# Designing a minibinder for LolB

The target is the outer-membrane lipoprotein LolB, from Pseudomonadota.

Target sequence: MRRRAMLAALGLPWLGLVACATRAPLAPPAEGATQSWSGRLGLVIASDPPQQFHAGFELTGDAQSGELRLSSPLGSILAELKWRPDEALLVQDGQTHAFPSVDALSAAVTGTAVPLQALFAWLRGVPEEVPGWQADLSGLSDGRLLARRLSPLPGAELRVILDPA

Starting binder sequence: WDDEELRALLEEMLEAVESPDYSDDINDKLMDALEDAFPSASEKNKEKIEEVYNALLGGWDDKERIREVLKEVLAQ

Predicted starting complex, target first:
């Protein structure tokens, strides 16, 4: 499929004129609702040298029992991260690896511990407190989440861009 | 995506980033274009695409950094 010439001027009116789709709500959905989000996920680790991770993602379930599927539009790894109250699993290359925690699981895939369980609150627009992290929810109406780890060092920035609904 | 097509795309992206109309919507469209170009790009061009993509995603609000990365990649 070719779409190369359409980037000129970027067609600003297209999104505003024909957008019948509703963006994800600013307010959290009803309690207990199963959530599903997809889009792009980027992580920058402020190490020396800096490390970067990016993937397409699909996040489903809830904070207690969730699944993060990672895909690679640009050649990054393809993995499934699954957790429940008593287990944290990485499914990769047809093999399952168990981890002692969701933090350890996320670190194994991305290079540093990422508070994956808090994403469910943050993506609903709930400013859940996670020690050492600050979430900027002001961009959620545009499908963008920014969360920064200030401690421990090295710091990190997690950036999410949601697919349009 | 051959070298000339990618160069033309990156030059258009630089113009879009330098525009006063640069926005999150434009940032999204630039990333979409790179994702479309990536699978058929040569290994060298895949490296260029990844460099720009990381700047767009990892620093979408840092217009000057994105501009610098685009210029560096275009100079290669």
């Amino acid at each position: 499929m070719r779409r190369r010439a359409m980037l000129a001027a970027l067609g600003l009116p297209w999104l505003g004129l024909v957008a019948c789709a509703t963006r994800a709500p600013l307010a959290p959905p009803a309690e207990g609702a199963t959530q599903s989000w997809s889009g792009r996920l980027g992580l920058v680790i402020a190490s020396d040298p800096p490390q970067q991770f990016h993937a397409g993602f699909e996040l489903t379930g809830d904070a207690q029992s969730g699944e993060l599927r990672l895909s690679s539009p640009l050649g990054s790894i393809l993995a499934e991260l699954k957790w429940r109250p008593d287990e944290a699993l990485l499914v990769q290359d047809g093999q399952t690896h168990a981890f002692p925690s969701v933090d350890a699981l996320s670190a194994a895939v991305t290079g540093t511990a990422v508070p994956l369980q808090a994403l469910f609150a943050w993506l609903r627009g709930v400013p859940e407190e996670v020690p050492g992290w600050q979430a900027d929810l002001s961009g959620l109406s545009d499908g963008r989440l920014l969360a920064r780890r200030l401690s421990p060092l090295p710091g990190a920035e997690l950036r999410v861009i949601l697919d349009p609904a | 995506w051959d070298d000339e097509e990618l160069r033309a795309l990156l030059e258009e992206m630089l113009e879009a980033v330098e525009s006063p109309d640069y926005s999150d919507d434009i940032n999204d469209k630039l990333m979409d274009a790179l994702e479309d170009a990536f699978p058929s790009a040569s290994e060298k061009n895949k490296e260029k695409i990844e460099e720009v993509y990381n700047a767009l995603l990892g620093g979408w609000d840092d217009k000057e950094r994105i501009r610098e990365v685009l210029k560096e990649v275009l100079a290669q």

Every structure and binding outcome here is a computer prediction, not a measurement.

1. The starting design is the first template, and substituting D28->R and F38->K into it is predicted to weaken binding greatly. In the binder's second helix, D28 forms a salt bridge with LolB's R144, and F38 rests against LolB's L74. The variant has no reliable placement on the target. Putting positive charges beside an arginine and a hydrophobic leucine could be costly, though either substitution might be responsible.

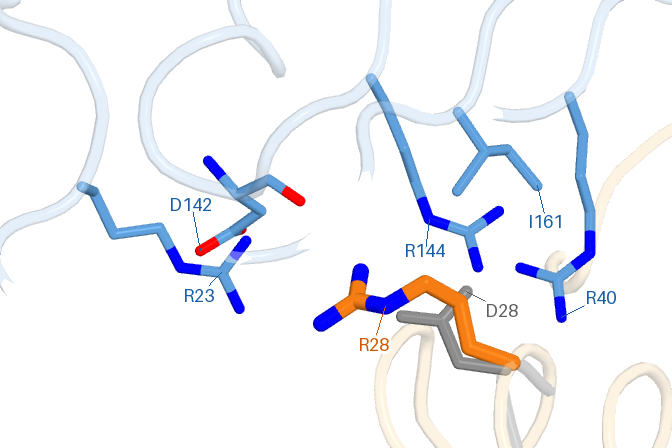
D28->R overlaid on the template's pose, with the old side chain gray, the new one orange, and target residues including R40, D142, R144 and I161 blue. Each close-up shows one of several predicted models, with close polar atoms joined by dashes; the discussion ignores those that don't recur across predictions.

2. With P39->K, the binder is far less likely to bind, by the model. P39, in helix 2, has no steady contact with LolB, yet the variant cannot be docked with confidence. The contacts do not explain this result.

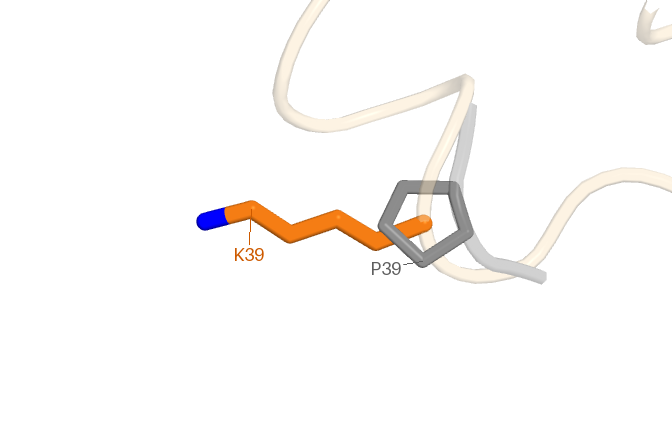
P39->K overlaid on the template's pose, with no target residue close enough to draw.

3. A design carrying W1->Y and D28->Q is expected to be a much weaker binder. The binder's W1 makes no lasting target contact, while glutamine at 28 removes the charge that pairs with LolB's R144. No convincing complex emerges, so it is unclear whether the lost charge, the longer side chain or the change at position 1 matters.

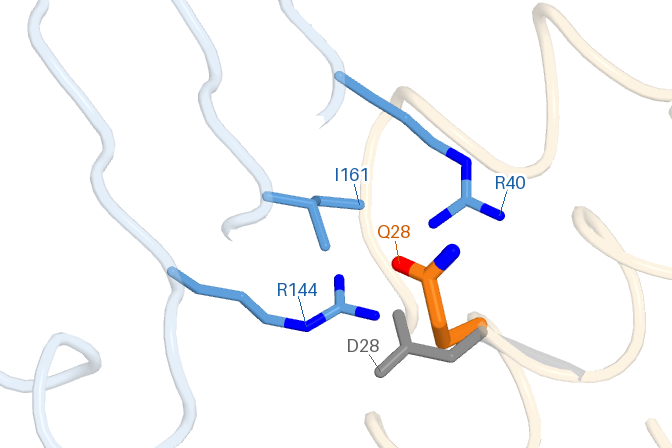
D28->Q overlaid on the template's pose, beside target residues R40, R144 and I161.

4. Combining A16->S and M31->R is predicted to weaken binding sharply. A16, in the binder's first helix, does not engage the target, but M31 lies against LolB's R40 and I161. The variant's position is uncertain. Trading a hydrophobic side chain for a positive one next to the target's R40 is a plausible cause, although this trial does not isolate it.

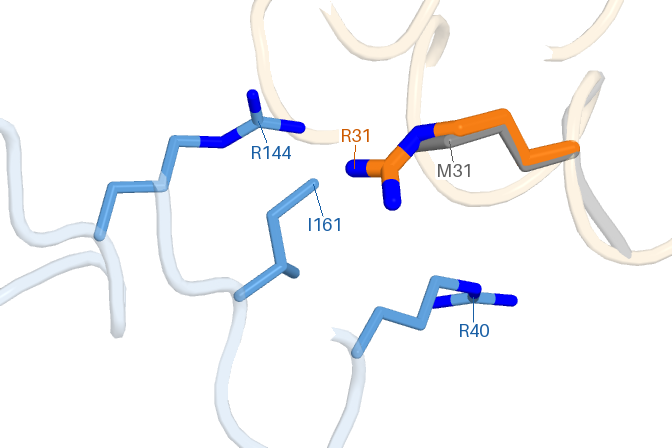
M31->R overlaid on the template's pose, beside target residues R40, R144 and I161.

5. The substitution N27->D leaves the design much less likely to bind, by the model. N27, in helix 2, hydrogen-bonds to LolB's R144, and with aspartate no dependable binding arrangement is found. An acid looks like a natural partner for arginine, but the binder already has D24, D25 and D28 nearby, and another negative charge may be too many.

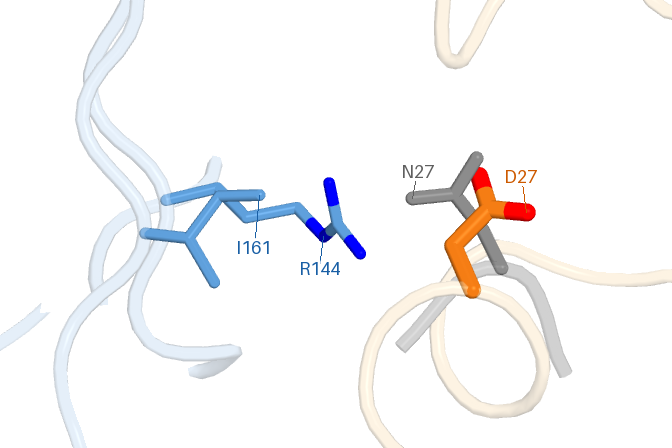
N27->D with target residues R144 and I161.

6. Together, K29->E and Y53->N are expected to make a far weaker binder. K29 has no regular partner on the target, whereas Y53, in the binder's third helix, hydrogen-bonds to LolB's R40 and leans on its H54. The model cannot place the variant reliably. Asparagine probably lacks the reach to stand in for tyrosine, though the charge reversal at 29 may also contribute.

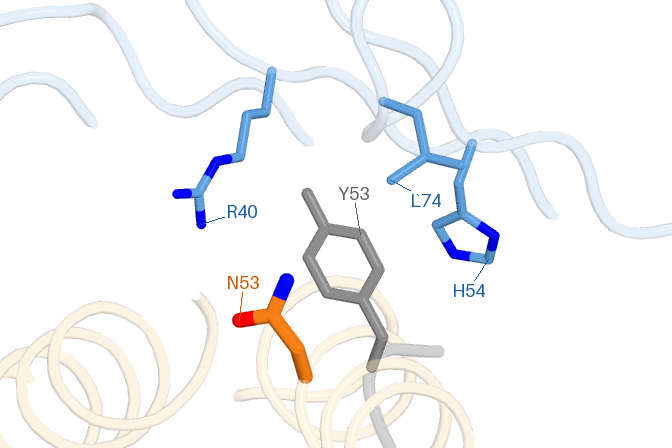
Y53->N with target residues R40, H54 and L74.

7. Introducing D36->Y and F38->W is predicted to weaken binding severely. Of these helix 2 residues, only F38 consistently touches the target, at LolB's L74, and the variant yields no trustworthy complex. Tryptophan keeps the aromatic character but may be too bulky here, or the new tyrosine may be at fault.

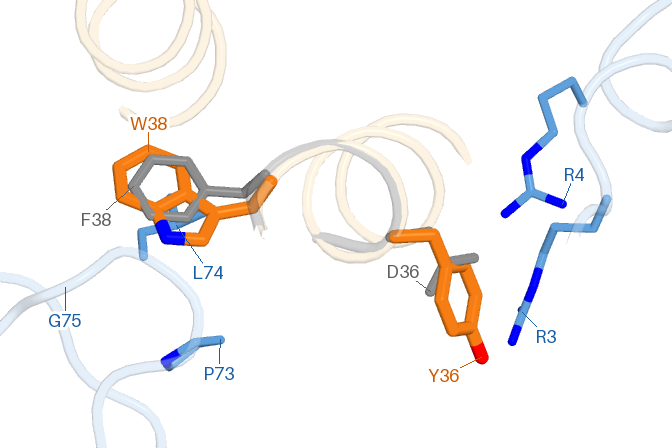
F38->W and D36->Y overlaid on the template's pose, with target residues including P73, L74 and G75.

8. By the model, the E50->I variant is far less likely to bind. E50, in helix 3, only grazes LolB's H54 and L74. Isoleucine might seem a good match for that leucine, but no clear bound position emerges. Such light contacts do not account for so large an effect.

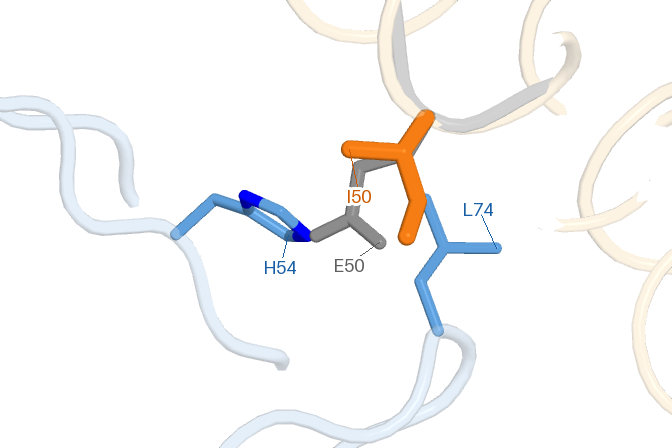
E50->I overlaid on the template's pose, beside target residues H54 and L74.

9. Pairing D28->Q with G58->K is expected to give a much weaker binder. In the template, D28 pairs with LolB's R144, and the backbone of G58, at the end of helix 3, hydrogen-bonds to LolB's R159. The variant's contacts cannot be read with confidence. Lysine could crowd or repel that arginine, but D28->Q also appears in trial 3, so the cause stays open.

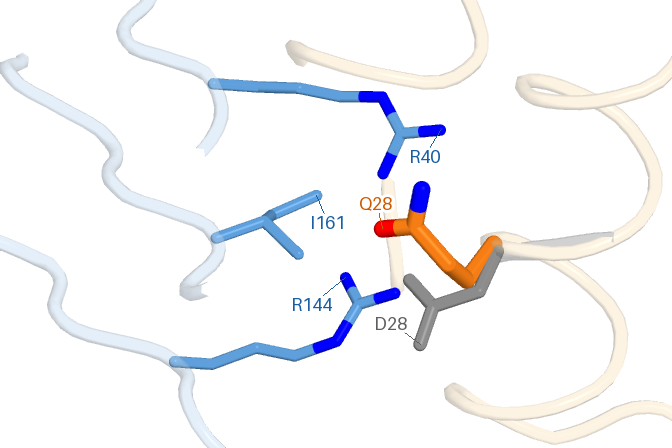
D28->Q overlaid on the template's pose, near target residues R40, R144 and I161.

10. On its own, K29->T is predicted to weaken binding. Neither lysine nor threonine holds a steady target contact at this position, so the interface offers no direct explanation. Threonine's branched side chain may suit helix 2 less well. The starting design remains the template.

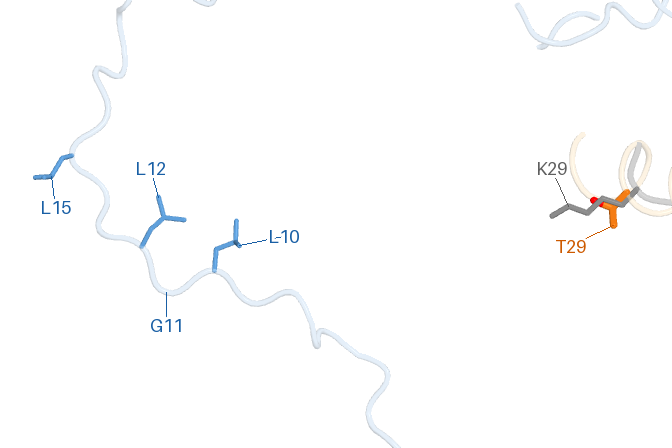
K29->T with target residues L10, G11, L12 and L15.

11. With D28->T, the design is expected to be a stronger binder. A hydrogen bond replaces the salt bridge to LolB's R144, and elsewhere the binder's E50 settles against LolB's L74. Position 28 therefore does not need a charge. A small, neutral hydroxyl side chain may keep hold of the arginine while easing repulsion among the acids of helix 2. This variant becomes the template.

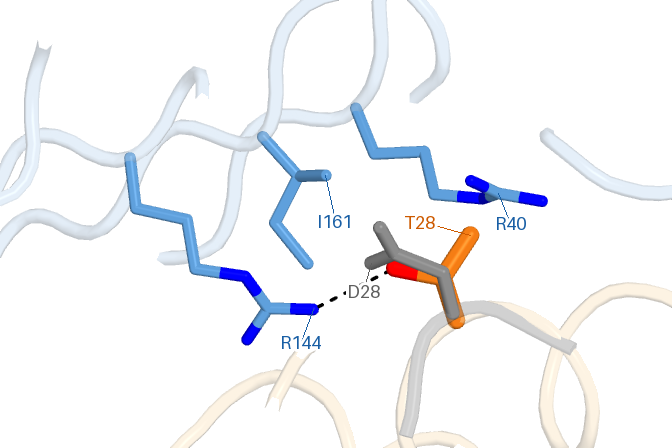
D28->T with target residues R40, R144 and I161.

12. Adding E50->P and L57->Q makes the design far less likely to bind, by the model. Both sit in helix 3, where E50 now meets LolB's L74 and L57 nestles against LolB's R40, G42 and I161. No credible docked structure results. Proline could disrupt the helix and polar glutamine could spoil the packing, but their effects cannot be separated.

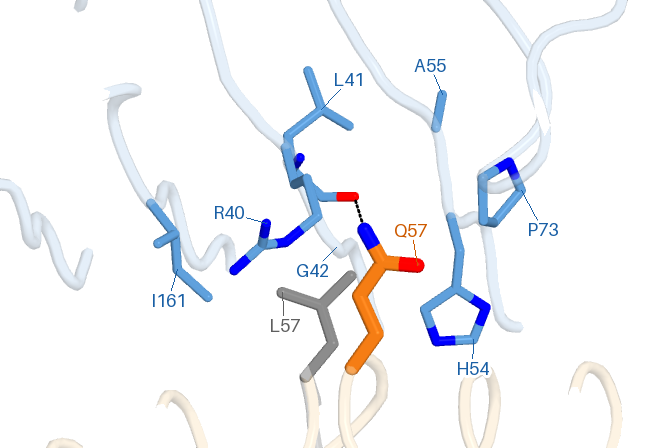
L57->Q with target residues including R40, L41, G42 and I161.

13. The substitutions D24->N and G59->H are predicted to strengthen binding. The binder's D24 forms a salt bridge with LolB's R144 but lies close to another negative charge, LolB's D142. N24 touches and hydrogen-bonds to both, keeping the backbone hydrogen bond to that arginine. In the loop after helix 3, G59 only brushes LolB's R159, and H59 just skims its Q52 and R159. Relief of charge repulsion is an appealing explanation, though neither substitution is tested alone. Both join T28 in the template.

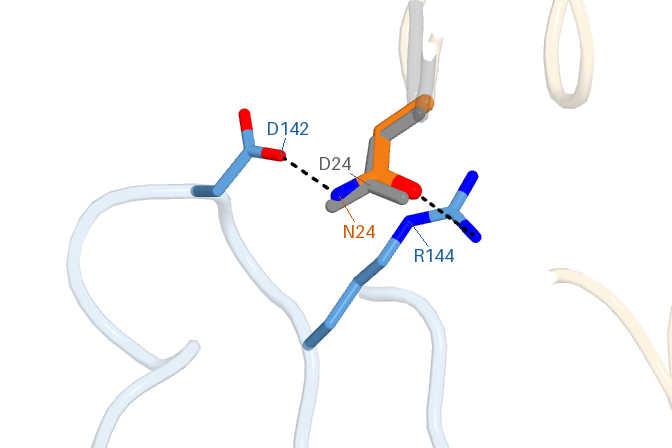
D24->N with target residues D142 and R144.

14. The substitution F38->A is predicted to leave binding about the same. The phenylalanine ring rests on LolB's L74, which alanine hardly reaches. That contact apparently adds little in this template, a reason not to pin trials 1 and 7 on position 38 alone. The template keeps F38.

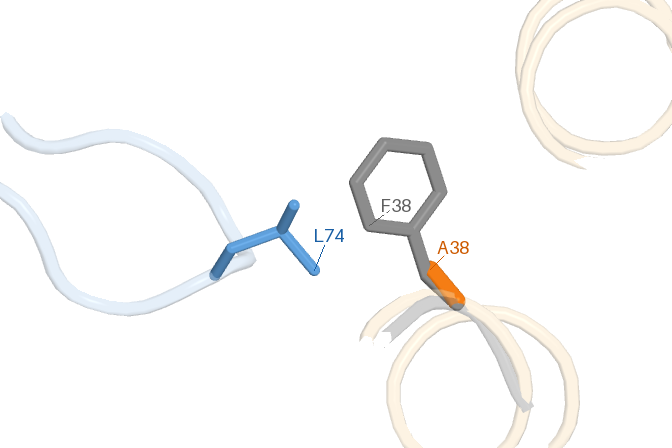
F38->A beside target residue L74, with the template overlaid on the new pose.

15. Made in the current template, P39->K gives a design about equally likely to bind, by the model. Neither residue at 39 engages the target steadily. Elsewhere, the binder's E50 gains contact with LolB's H54, and its N24 loses a hydrogen bond to LolB's R144. The contrast with trial 2 suggests that a substitution's effect depends on the surrounding design, and that the starting interface is more easily upset. P39 stays.

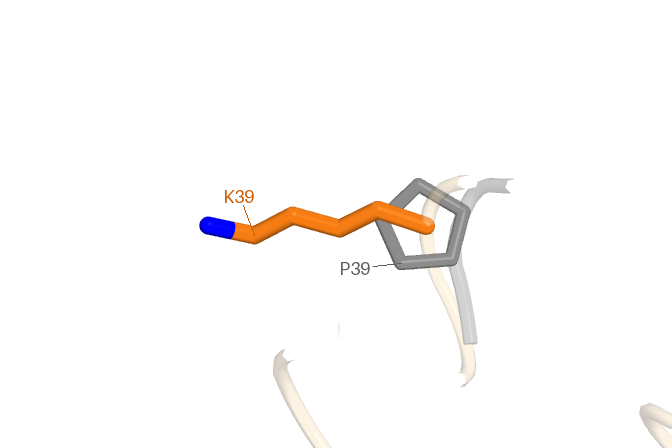
P39->K with the template overlaid on the new pose and no target residue near enough to draw.

16. A variant with N27->P and G58->H is expected to be a far weaker binder. Proline gives up N27's hydrogen bond to LolB's R144, and the binder's N24 loses hydrogen bonds to LolB's D142 and R144. H58 retains the backbone bond to the target's R159 and presses against its G42, L43 and V44. The binder's T28 and L57 also gain contact with LolB's I161 and L41, respectively. The added packing does not appear to compensate, perhaps because proline distorts helix 2, though histidine may share the blame.

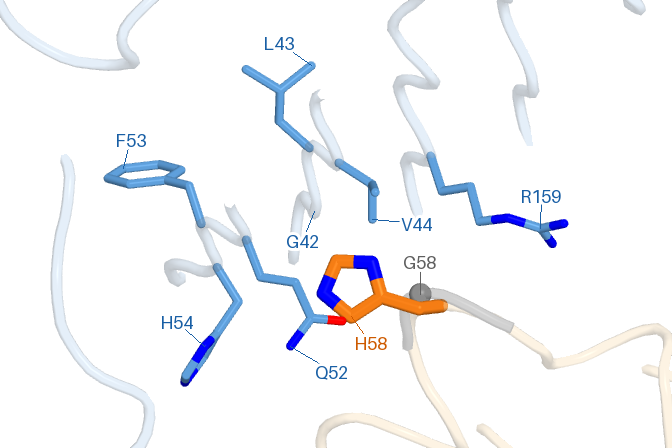
G58->H with target residues including G42, L43, V44 and R159.

17. Making E35->I and F38->Y together is predicted to weaken binding greatly. E35, in helix 2, forms a salt bridge with LolB's R40 and lies against its P73, whereas isoleucine scarcely meets either. Y38 preserves the contact with the target's L74. The binder's Y53 and N24 also lose hydrogen bonds to LolB's R40 and R144, respectively. The contacts point toward disruption around the target's R40, although the tyrosine's effect is not isolated.

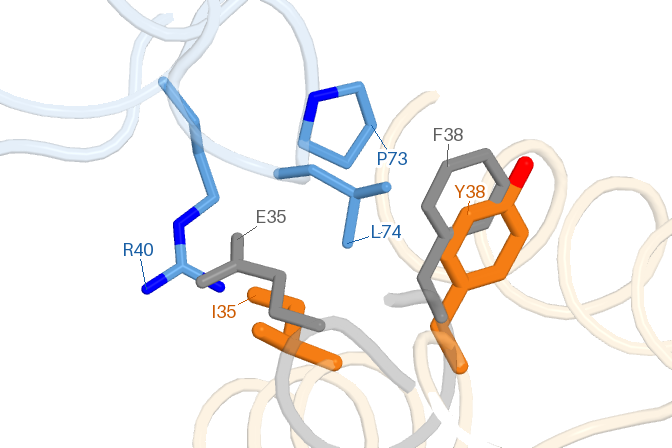
E35->I and F38->Y with target residues R40, P73 and L74.

The best design overall comes from trial 13 and carries D24->N, D28->T and G59->H. Its interface is modelled with confidence, and it is expected to be a stronger binder than the starting design.

Final binder sequence: WDDEELRALLEEMLEAVESPDYSNDINTKLMDALEDAFPSASEKNKEKIEEVYNALLGHWDDKERIREVLKEVLAQ

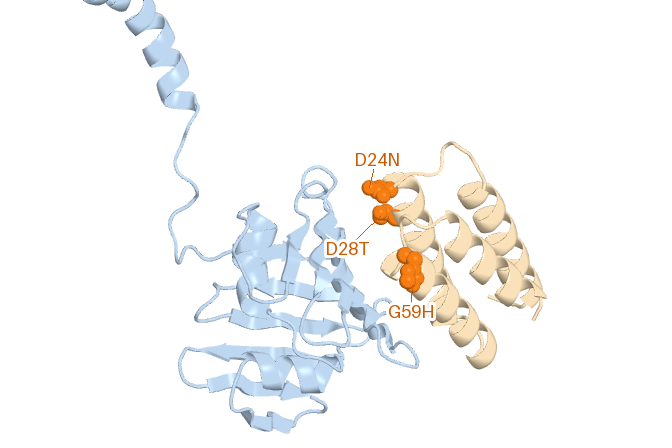
The final complex, with LolB pale blue, the binder pale orange, and the side chains that differ from the start shown as orange spheres.

The predictions favor a binder that surrounds the arginines on LolB's strands with a mix of polar and hydrophobic side chains. Near the target's R144 and D142, they favor small, neutral hydrogen-bonding residues, here N24, N27 and T28, over additional acids. Around the target's R40, the best design keeps the acids D32 and E35, along with a hydrogen bond from Y53. LolB's R159 is met by the binder's D61 and the backbone of G58, and LolB's H54 by Y53 and N54. The binder's M31, L57 and W60 supply hydrophobic packing around the target's I161. Support for most of these retained residues comes from modelled contacts or paired substitutions, so their individual importance is less certain.

The predictions count against aspartate at binder position 27 and, in the starting design, threonine at 29 and isoleucine at 50. More tentatively, they disfavor proline at 27 or 50, charged or polar replacements for M31 and L57, large residues at 58, and giving up E35 or Y53. Position 38 can shrink to alanine at little predicted cost. Above all, they favor reading each target arginine together with its neighbours, because where acids are already close by, a neutral hydrogen bond can serve better than another salt bridge.